Substitutions in a nanobody designed against a HigB family toxin

The surface that the nanobody covers is a helical face and its neighboring loops on a type II toxin-antitoxin system HigB family toxin from Pasteurellaceae. Every structure and every effect on binding described here is a computed estimate, and none has been measured.

Target sequence: MIILGKNKLYAYVKKHPNAKSSIEDWIAIMETVQFKKPQDIKDCFRSVDFLAKNHCIFNISGNNHRLFVKVVYVAGNMIVRWIGTHSEYDKVDFNKLIDKGESNETIN

Starting nanobody (VHH): EVQLVESGGGLVQAGGSLRLSCAASGRTSSIIAVGWFRQAPGKERTFVARILRNAPNTYYADSVKGRFTISRDNAKNTVYLQMNSLKPEDTAIYYCAADVKFDGGDEYDYWGQGTQVTVSS

In silico complex, binder last:
């Protein structure tokens, strides 16, 4: 997969150095594998939440961090939309982020 | 299913070296990462090192950095732990473990039986 928006991941690692190894491993796994459908992601990841419009939430460093992405299966792209701590994740309305991101997606 | 077999343990004098091997069989293409762990007598199992199967990414416990090197040979489905400058504190049973689903945590799906490493002064 090609990862778009890696700058969000690197900025997060600066603020949360304990996530560095797990985020670097997530990047390496994504860049070596092609996911064609949601089941392919389920086969590689112990826990992943699937949301509307091909959005996913990954666990990073077990349950400590959450990574919100859009998957474009046809193009083989993962678009990093948001990353945060577990406590920040509990406060986010991802349905609103999905709606906002869909209106902005065509600009990128 | 994945099966793991460690080898290369033994008795060595302090300052010596050993190379451990972890041979994987079965569904080895499902392996994402291989880790080494160790358990000293009367203590809990602790992390030593980890390597990704399909990337150069490695990670070491602070206690072994600069002395131990993890490497792999994917053609042989084998992961190695080169242990240099061994100390009596390195005495333990060494286990390899394989992770077939990523979550970035310490949960490994398959474990070997272990190999004894004894470092004498």
């Amino acid at each position: 997969m090609i990862i778009l928006g890696k700058n969000k991941l690197y900025a997060y690692v600066k603020k949360h150095p304990n996530a560095k190894s797990s985020i670097e491993d997530w990047i390496a796994i994504m860049e070596t594998v092609q996911f064609k459908k949601p089941q392919d992601i389920k086969d590689c990841f112990r826990s992943v939440d699937f949301l509307a419009k091909n959005h996913c939430i990954f666990n990073i460093s077990g349950n400590n961090h959450r990574l919100f992405v859009k998957v474009v299966y046809v193009a083989g792209n993962m678009i990093v939309r948001w990353i945060g701590t577990h406590s920040e994740y509990d406060k986010v309305d991802f349905n609103k982020l999905i709606d906002k991101g869909e209106s902005n997606e065509t600009i990128n | 299913e994945v099966q793991l077999v460690e080898s290369g343990g033994g008795l060595v004098q302090a300052g010596g070296s050993l190379r451990l091997s972890c041979a994987a069989s079965g569904r080895t293409s499902s392996i994402i990462a291989v880790g080494w762990f160790r358990q000293a007598p009367g203590k809990e199992r602790t992390f030593v090192a980890r390597i990704l199967r399909n990337a150069p990414n490695t990670y070491y416990a602070d206690s072994v950095k600069g002395r131990f090197t993890i490497s792999r040979d994917n053609a042989k489905n084998t992961v190695y732990l080169q242990m240099n400058s061994l100390k009596p504190e390195d005495t333990a049973i060494y286990y390899c473990a394989a992770d077939v689903k990523f979550d970035g945590g310490d949960e490994y799906d398959y474990w070997g039986q272990g190999t004894q490493v004894t470092v004498s002064s």

Residues are numbered sequentially along each chain, with no antibody numbering scheme. A target helix presents polar Ser21, Glu24 and Asp25 alongside hydrophobic Trp26 and Ile29, and the nanobody's CDR2 loop lies against the polar group. CDR3 reaches the hydrophobic group, the target stretch from Lys42 to Arg46, and a loop carrying Ser61 and Gly62, while CDR1 makes a smaller contact near Ile29 and Cys44. Each candidate carries substitutions in the parent sequence, meaning the best nanobody so far, and is compared with that parent.

1. R50N changes Arg50 in CDR2, which forms a salt bridge with target Asp25. Predicted binding is reduced, and the parent sequence stays. The candidate has no reliable pose, so its new contacts cannot be read. Asparagine is shorter than arginine and uncharged, so it probably cannot reach the carboxylate or pair with it as well.

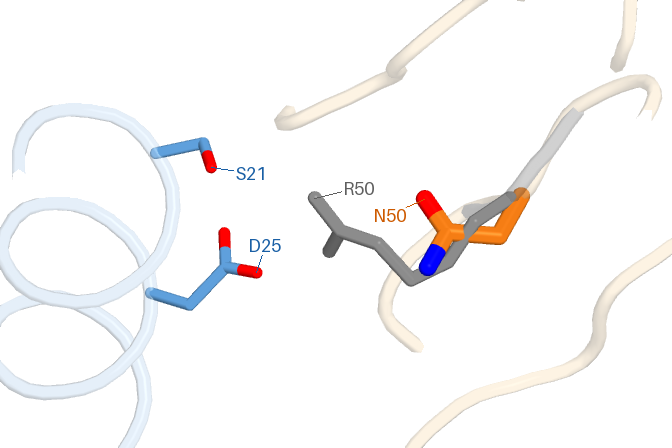
R50N laid onto the parent's pose near target Ser21 and Asp25, with the old side chain gray, the new one orange and target residues blue. Each close-up shows one of several predicted models, with close polar atoms joined by dashes; only those that persist from model to model count as bonds in the text.

2. A33M lengthens Ala33 in CDR1, which has no steady contact with the target. The substitution is predicted to improve binding and is carried into the parent sequence. Met33 only grazes target Asp25, but binder Arg50 gains a hydrogen bond to target Ser21. The benefit may be indirect, with methionine filling space near the interface and helping to position the arginine.

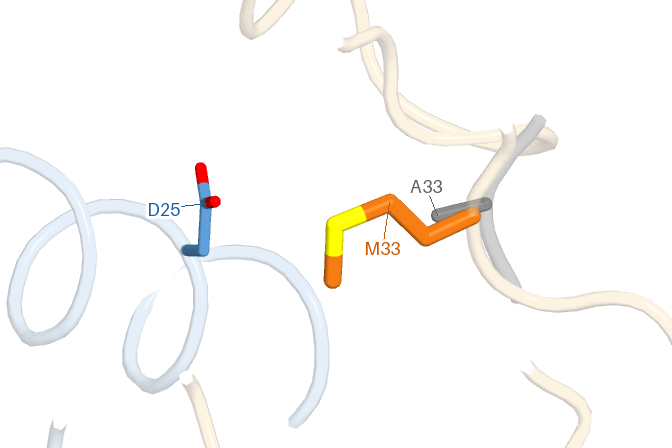
A33M beside target Asp25.

3. L52D/N57I/F102Y alters both CDR2 and CDR3. Binder Leu52 rests against target Asp25, and binder Asn57 hydrogen bonds to Asp25 and the backbone of Glu24. Binder Phe102 lies among target Asp25, Trp26, Ile29 and Phe45, with backbone hydrogen bonds to Cys44 and Arg46. The combination is predicted to weaken binding greatly and is dropped. No dependable arrangement of the complex emerges. Aspartate could repel the target's Asp25, isoleucine has no side-chain hydrogen bonds to offer, and tyrosine adds a hydroxyl to a mostly hydrophobic site. Any of these could contribute, and their effects cannot be separated.

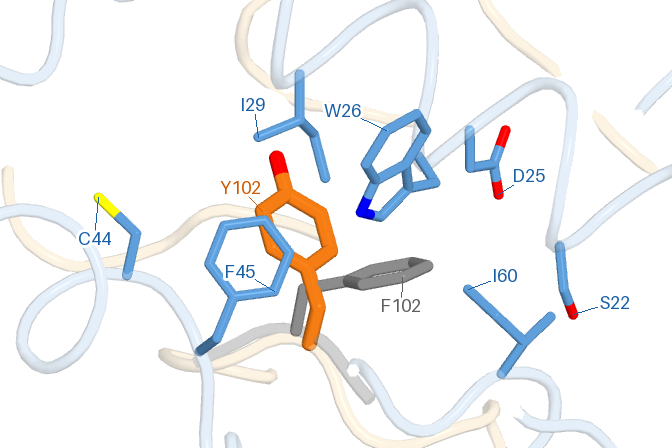
F102Y laid onto the parent's pose among target Ser22, Asp25, Trp26, Ile29, Cys44, Phe45 and Ile60.

4. L52V/N57L/D99F replaces the same CDR2 pair, Leu52 against target Asp25 and Asn57 bonded to Glu24 and Asp25. It also replaces Asp99 in CDR3, which forms a salt bridge with target Arg46. This candidate is predicted to bind far worse, so the parent is kept. Its position on the target is uncertain. Valine shortens a packing side chain, leucine removes a polar amide, and phenylalanine puts a large ring where a small acid sat. The loss belongs to the set as a whole.

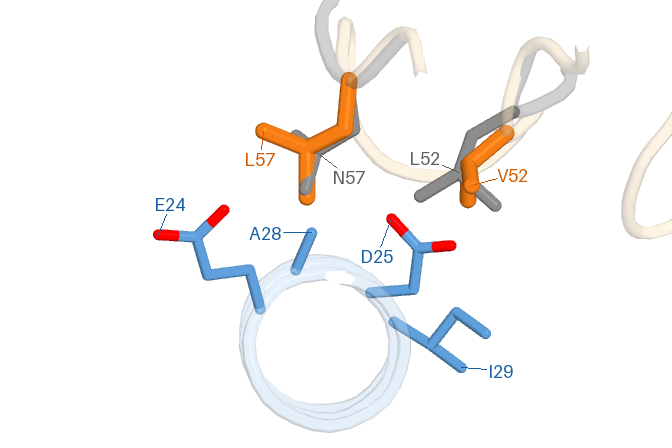
N57L and L52V laid onto the parent's pose near target Glu24, Asp25, Ala28 and Ile29.

5. Y108F removes the hydroxyl from Tyr108, a CDR3 residue with no consistent target contact. Predicted binding is essentially unchanged, and the parent keeps its tyrosine. Phe108 likewise stays clear of the target. The ring is preserved and the hydroxyl had no steady partner across the interface, which probably explains the indifference.

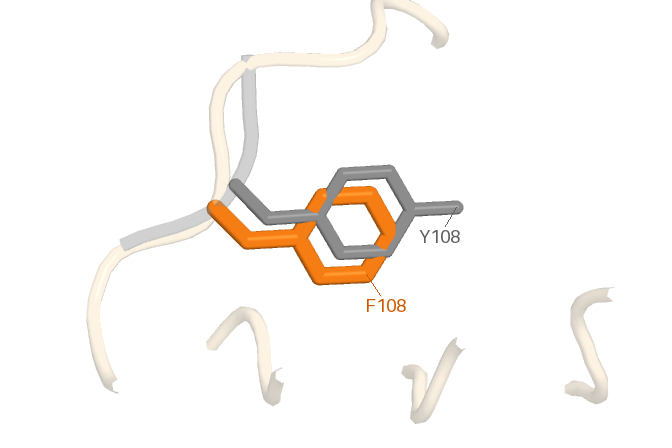
Y108F, with no target residue close enough to be drawn.

6. K101D reverses the charge of Lys101 in CDR3. This lysine runs along target Asp43, Cys44, Phe45 and Arg46, hydrogen bonds to the backbone of Lys42, and uses its own backbone to bond to Arg46. The substitution is predicted to destabilize the complex severely and is discarded. No trustworthy pose remains. Aspartate is probably too short to cover this stretch, cannot donate a side-chain hydrogen bond to a backbone carbonyl, and would bring negative charge near the target's Asp43.

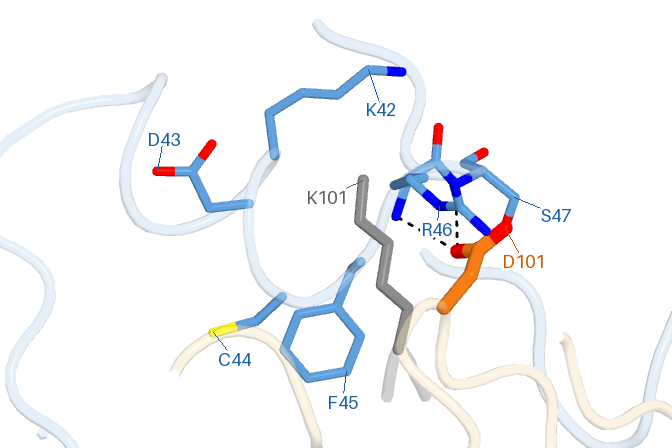
K101D beside the target stretch from Lys42 to Ser47.

7. D99Y/G105T/E107W enlarges several CDR3 residues. Binder Asp99 is paired with target Arg46, binder Glu107 brushes that same arginine, and binder Gly105 lightly touches target Ser61 and Gly62. Predicted binding is sharply reduced, and none of the substitutions is kept. The candidate cannot be placed with confidence. Aromatic rings in place of acids may crowd the space around the arginine, and threonine may restrict a turn that glycine allows, although this candidate alone cannot distinguish these causes.

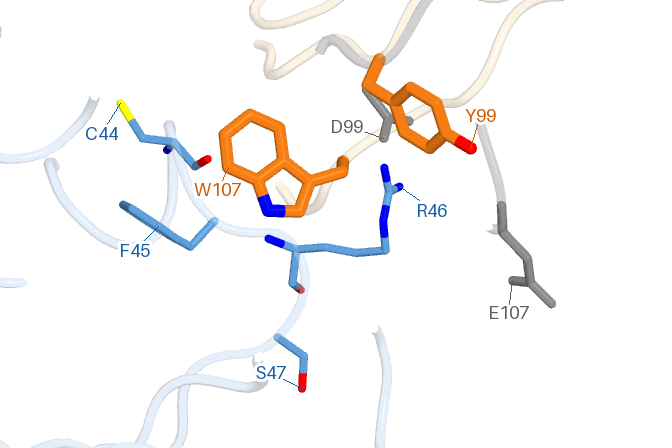
E107W and D99Y laid onto the parent's pose near target Cys44, Phe45, Arg46 and Ser47.

8. L52F puts an aromatic ring in place of CDR2 Leu52, which lies against target Asp25. This is predicted to impair binding greatly, and leucine stays. The model finds no convincing pose. Both side chains are hydrophobic, so shape is the likelier problem: a broad, rigid ring may not fit against the helix where a branched leucine does.

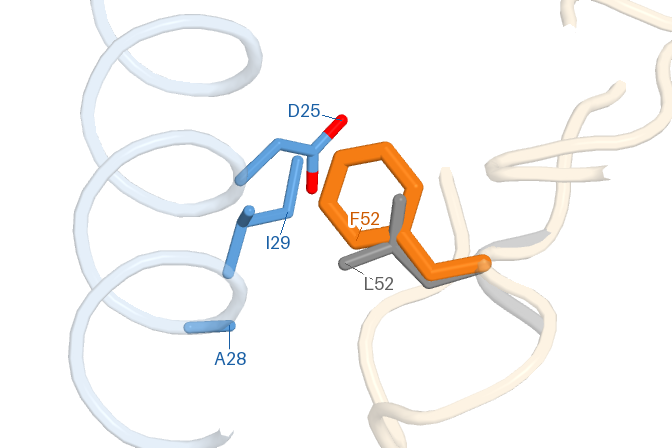
L52F laid onto the parent's pose near target Asp25, Ala28 and Ile29.

9. N57Q adds a methylene group to CDR2 Asn57, the hydrogen-bonding partner of target Asp25 and the Glu24 backbone. The candidate is predicted to bind much worse and is set aside. Its binding geometry is unresolved. Glutamine keeps the amide but holds it farther out, which suggests that these bonds depend on reach as well as chemistry. The nonpolar replacements in candidates 3 and 4 fit this reading, though they came with other changes.

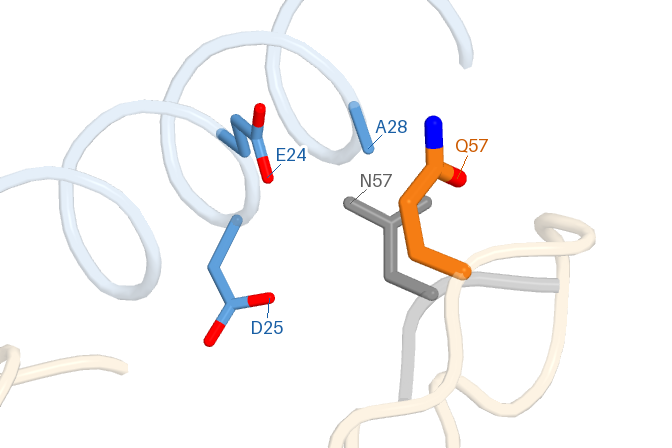
N57Q near target Glu24, Asp25 and Ala28.

10. D99Y, now on its own, replaces the CDR3 aspartate that forms a salt bridge with target Arg46. Predicted binding is greatly reduced, leaving the parent as it is. There is no reliable pose to inspect. This substitution could by itself account for the result of candidate 7, so that result says little about G105T or E107W. Tyrosine both removes a charge and adds bulk, and this comparison does not tell which matters.

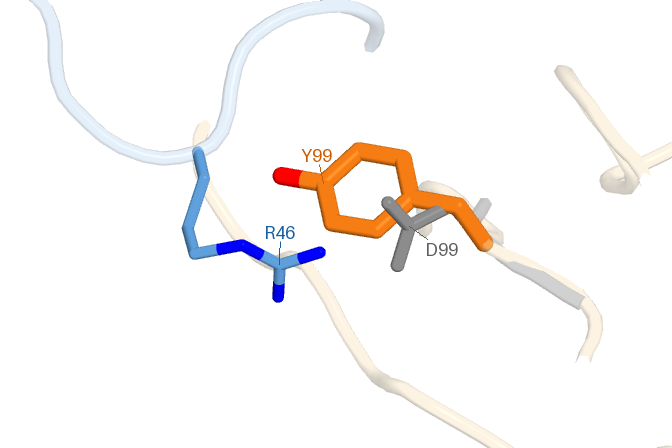
D99Y laid onto the parent's pose beside target Arg46.

11. I32K/L52M/D109N touches each CDR. Binder Ile32 makes light contact with target Ile29 and Cys44, binder Leu52 sits against target Asp25, and binder Asp109 forms a salt bridge with target Arg46. Together the substitutions are predicted to destabilize the complex greatly, and they are not retained. The modelled placement is unreliable. A charge near a hydrophobic patch, an unbranched replacement for leucine and a neutralized acid are all plausible costs, but none is isolated.

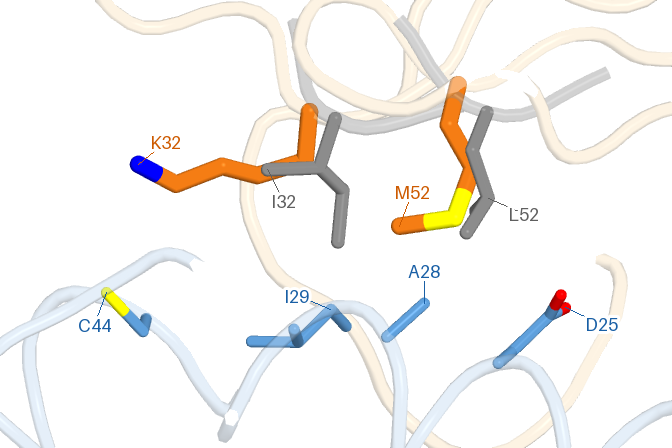
L52M and I32K near target Asp25, Ala28, Ile29 and Cys44.

12. R50P replaces CDR2 Arg50, which in the current parent bonds to target Ser21 as well as pairing with Asp25. The substitution is predicted to weaken binding severely, and arginine is kept. No well-defined complex results. Like asparagine in candidate 1, proline lacks the length and charge for these contacts. It also removes a backbone NH and may distort the strand that supports the loop.

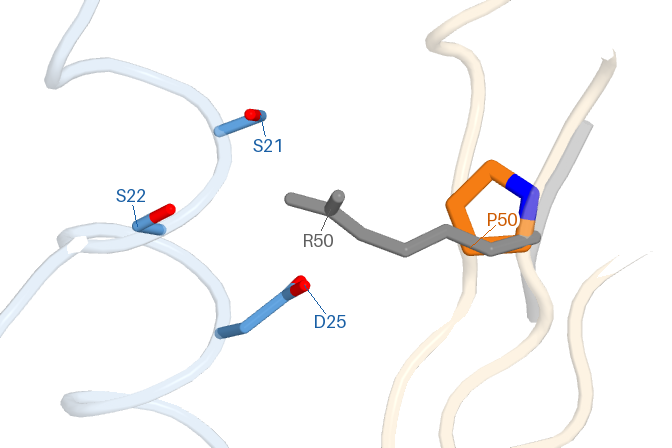
R50P laid onto the parent's pose near target Ser21, Ser22 and Asp25.

13. D103L changes Asp103 in CDR3, which lies against target Arg46, forms a salt bridge with it, and makes backbone hydrogen bonds with Ser61 and Gly62. Predicted binding is reduced, so the parent sequence stands. The new contacts cannot be assigned with confidence. Leucine has a roughly similar branched shape but no charge, which points to the lost salt bridge as a likely cause.

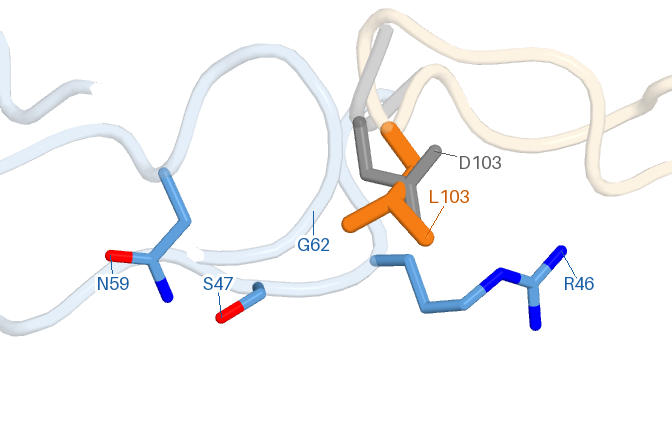
D103L near target Arg46, Ser47, Asn59 and Gly62.

14. D99Q exchanges CDR3 Asp99, a salt-bridge partner of target Arg46, for a neutral amide. It is predicted to strengthen binding greatly and joins A33M in the parent sequence. Gln99 only skims the arginine, while binder Glu107 now packs against it and gains a salt bridge and a backbone hydrogen bond to it. Removing an acid from an already acidic loop may ease repulsion and let Glu107 move in. Since the charge at position 99 proves dispensable, the loss with tyrosine, and possibly with phenylalanine, more likely reflects aromatic bulk.

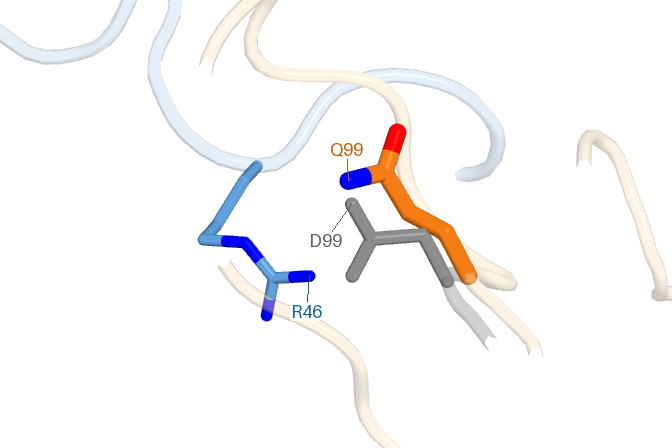
D99Q beside target Arg46.

15. V34I slightly enlarges Val34 in CDR1, which makes no lasting contact with the target. Predicted binding is about the same, and the parent retains valine. Ile34 gains no steady contact either. A conservative exchange between branched hydrophobic residues away from the contact surface probably leaves the loops much as they were.

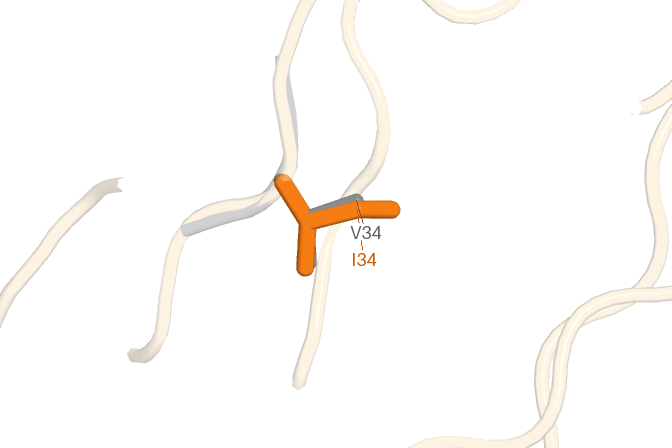
V34I, with no target residue near enough to be shown.

16. S30N/R53W/Y108F changes Ser30 in CDR1, Arg53 in CDR2 and Tyr108 in CDR3, none of which steadily touches the target. The candidate is predicted to bind better and becomes the parent sequence. The new side chains make no steady target contacts, and binder Ile32 loses its packing against target Cys44, so the contacts do not explain the gain. Y108F made no clear difference alone in an earlier parent, but the credit here cannot be assigned to any single substitution.

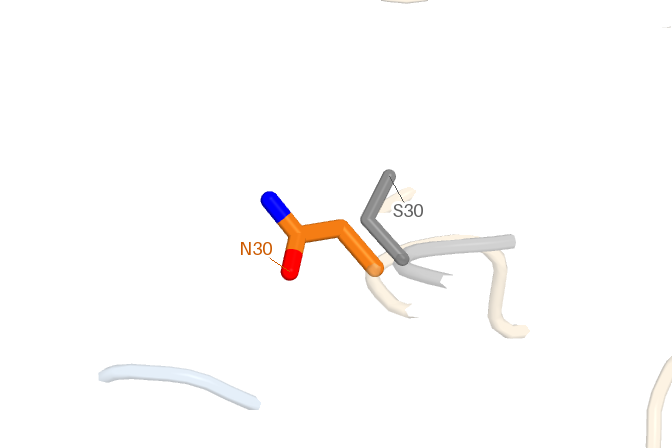
S30N, with no target residue within drawing distance.

The best design overall is candidate 16, which carries S30N/A33M/R53W/D99Q/Y108F relative to the start. It is predicted to bind far better than the starting nanobody, and its interface is modelled with confidence.

Final nanobody: EVQLVESGGGLVQAGGSLRLSCAASGRTSNIIMVGWFRQAPGKERTFVARILWNAPNTYYADSVKGRFTISRDNAKNTVYLQMNSLKPEDTAIYYCAAQVKFDGGDEFDYWGQGTQVTVSS

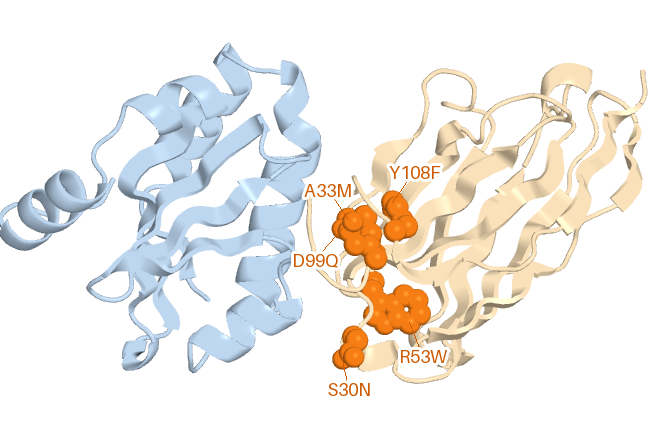
The whole final complex, with the target pale blue, the nanobody pale orange and the side chains that differ from the start shown as orange spheres.

On the target helix, the predictions favor a close fit around Asp25. The binder supplies long, positive Arg50 for Asp25 and Ser21, branched Leu52 against Asp25 and Ile29, and short, polar Asn57 for Asp25 and the Glu24 backbone. Binder Tyr59 and Ile32 add packing on target Ser21 and Ile29, respectively, and methionine is favored over alanine at binder position 33. Binder Phe102 provides an aromatic ring for target Trp26, Ile29 and Phe45, although it is never varied alone.

Along the target stretch ending at Arg46, the predictions favor a long, positive side chain at binder position 101, an acid at 103 and a neutral glutamine at 99. Binder Asp109 also pairs with the arginine, while binder Glu107 holds it through a backbone hydrogen bond in the final model. They disfavor removing Arg50, enlarging Leu52 to an aromatic, lengthening Asn57, reversing the charge of Lys101, making Asp103 hydrophobic and placing a bulky ring at position 99. The predicted gains come from beside the main contacts, where substitutions leave these anchoring side chains in place.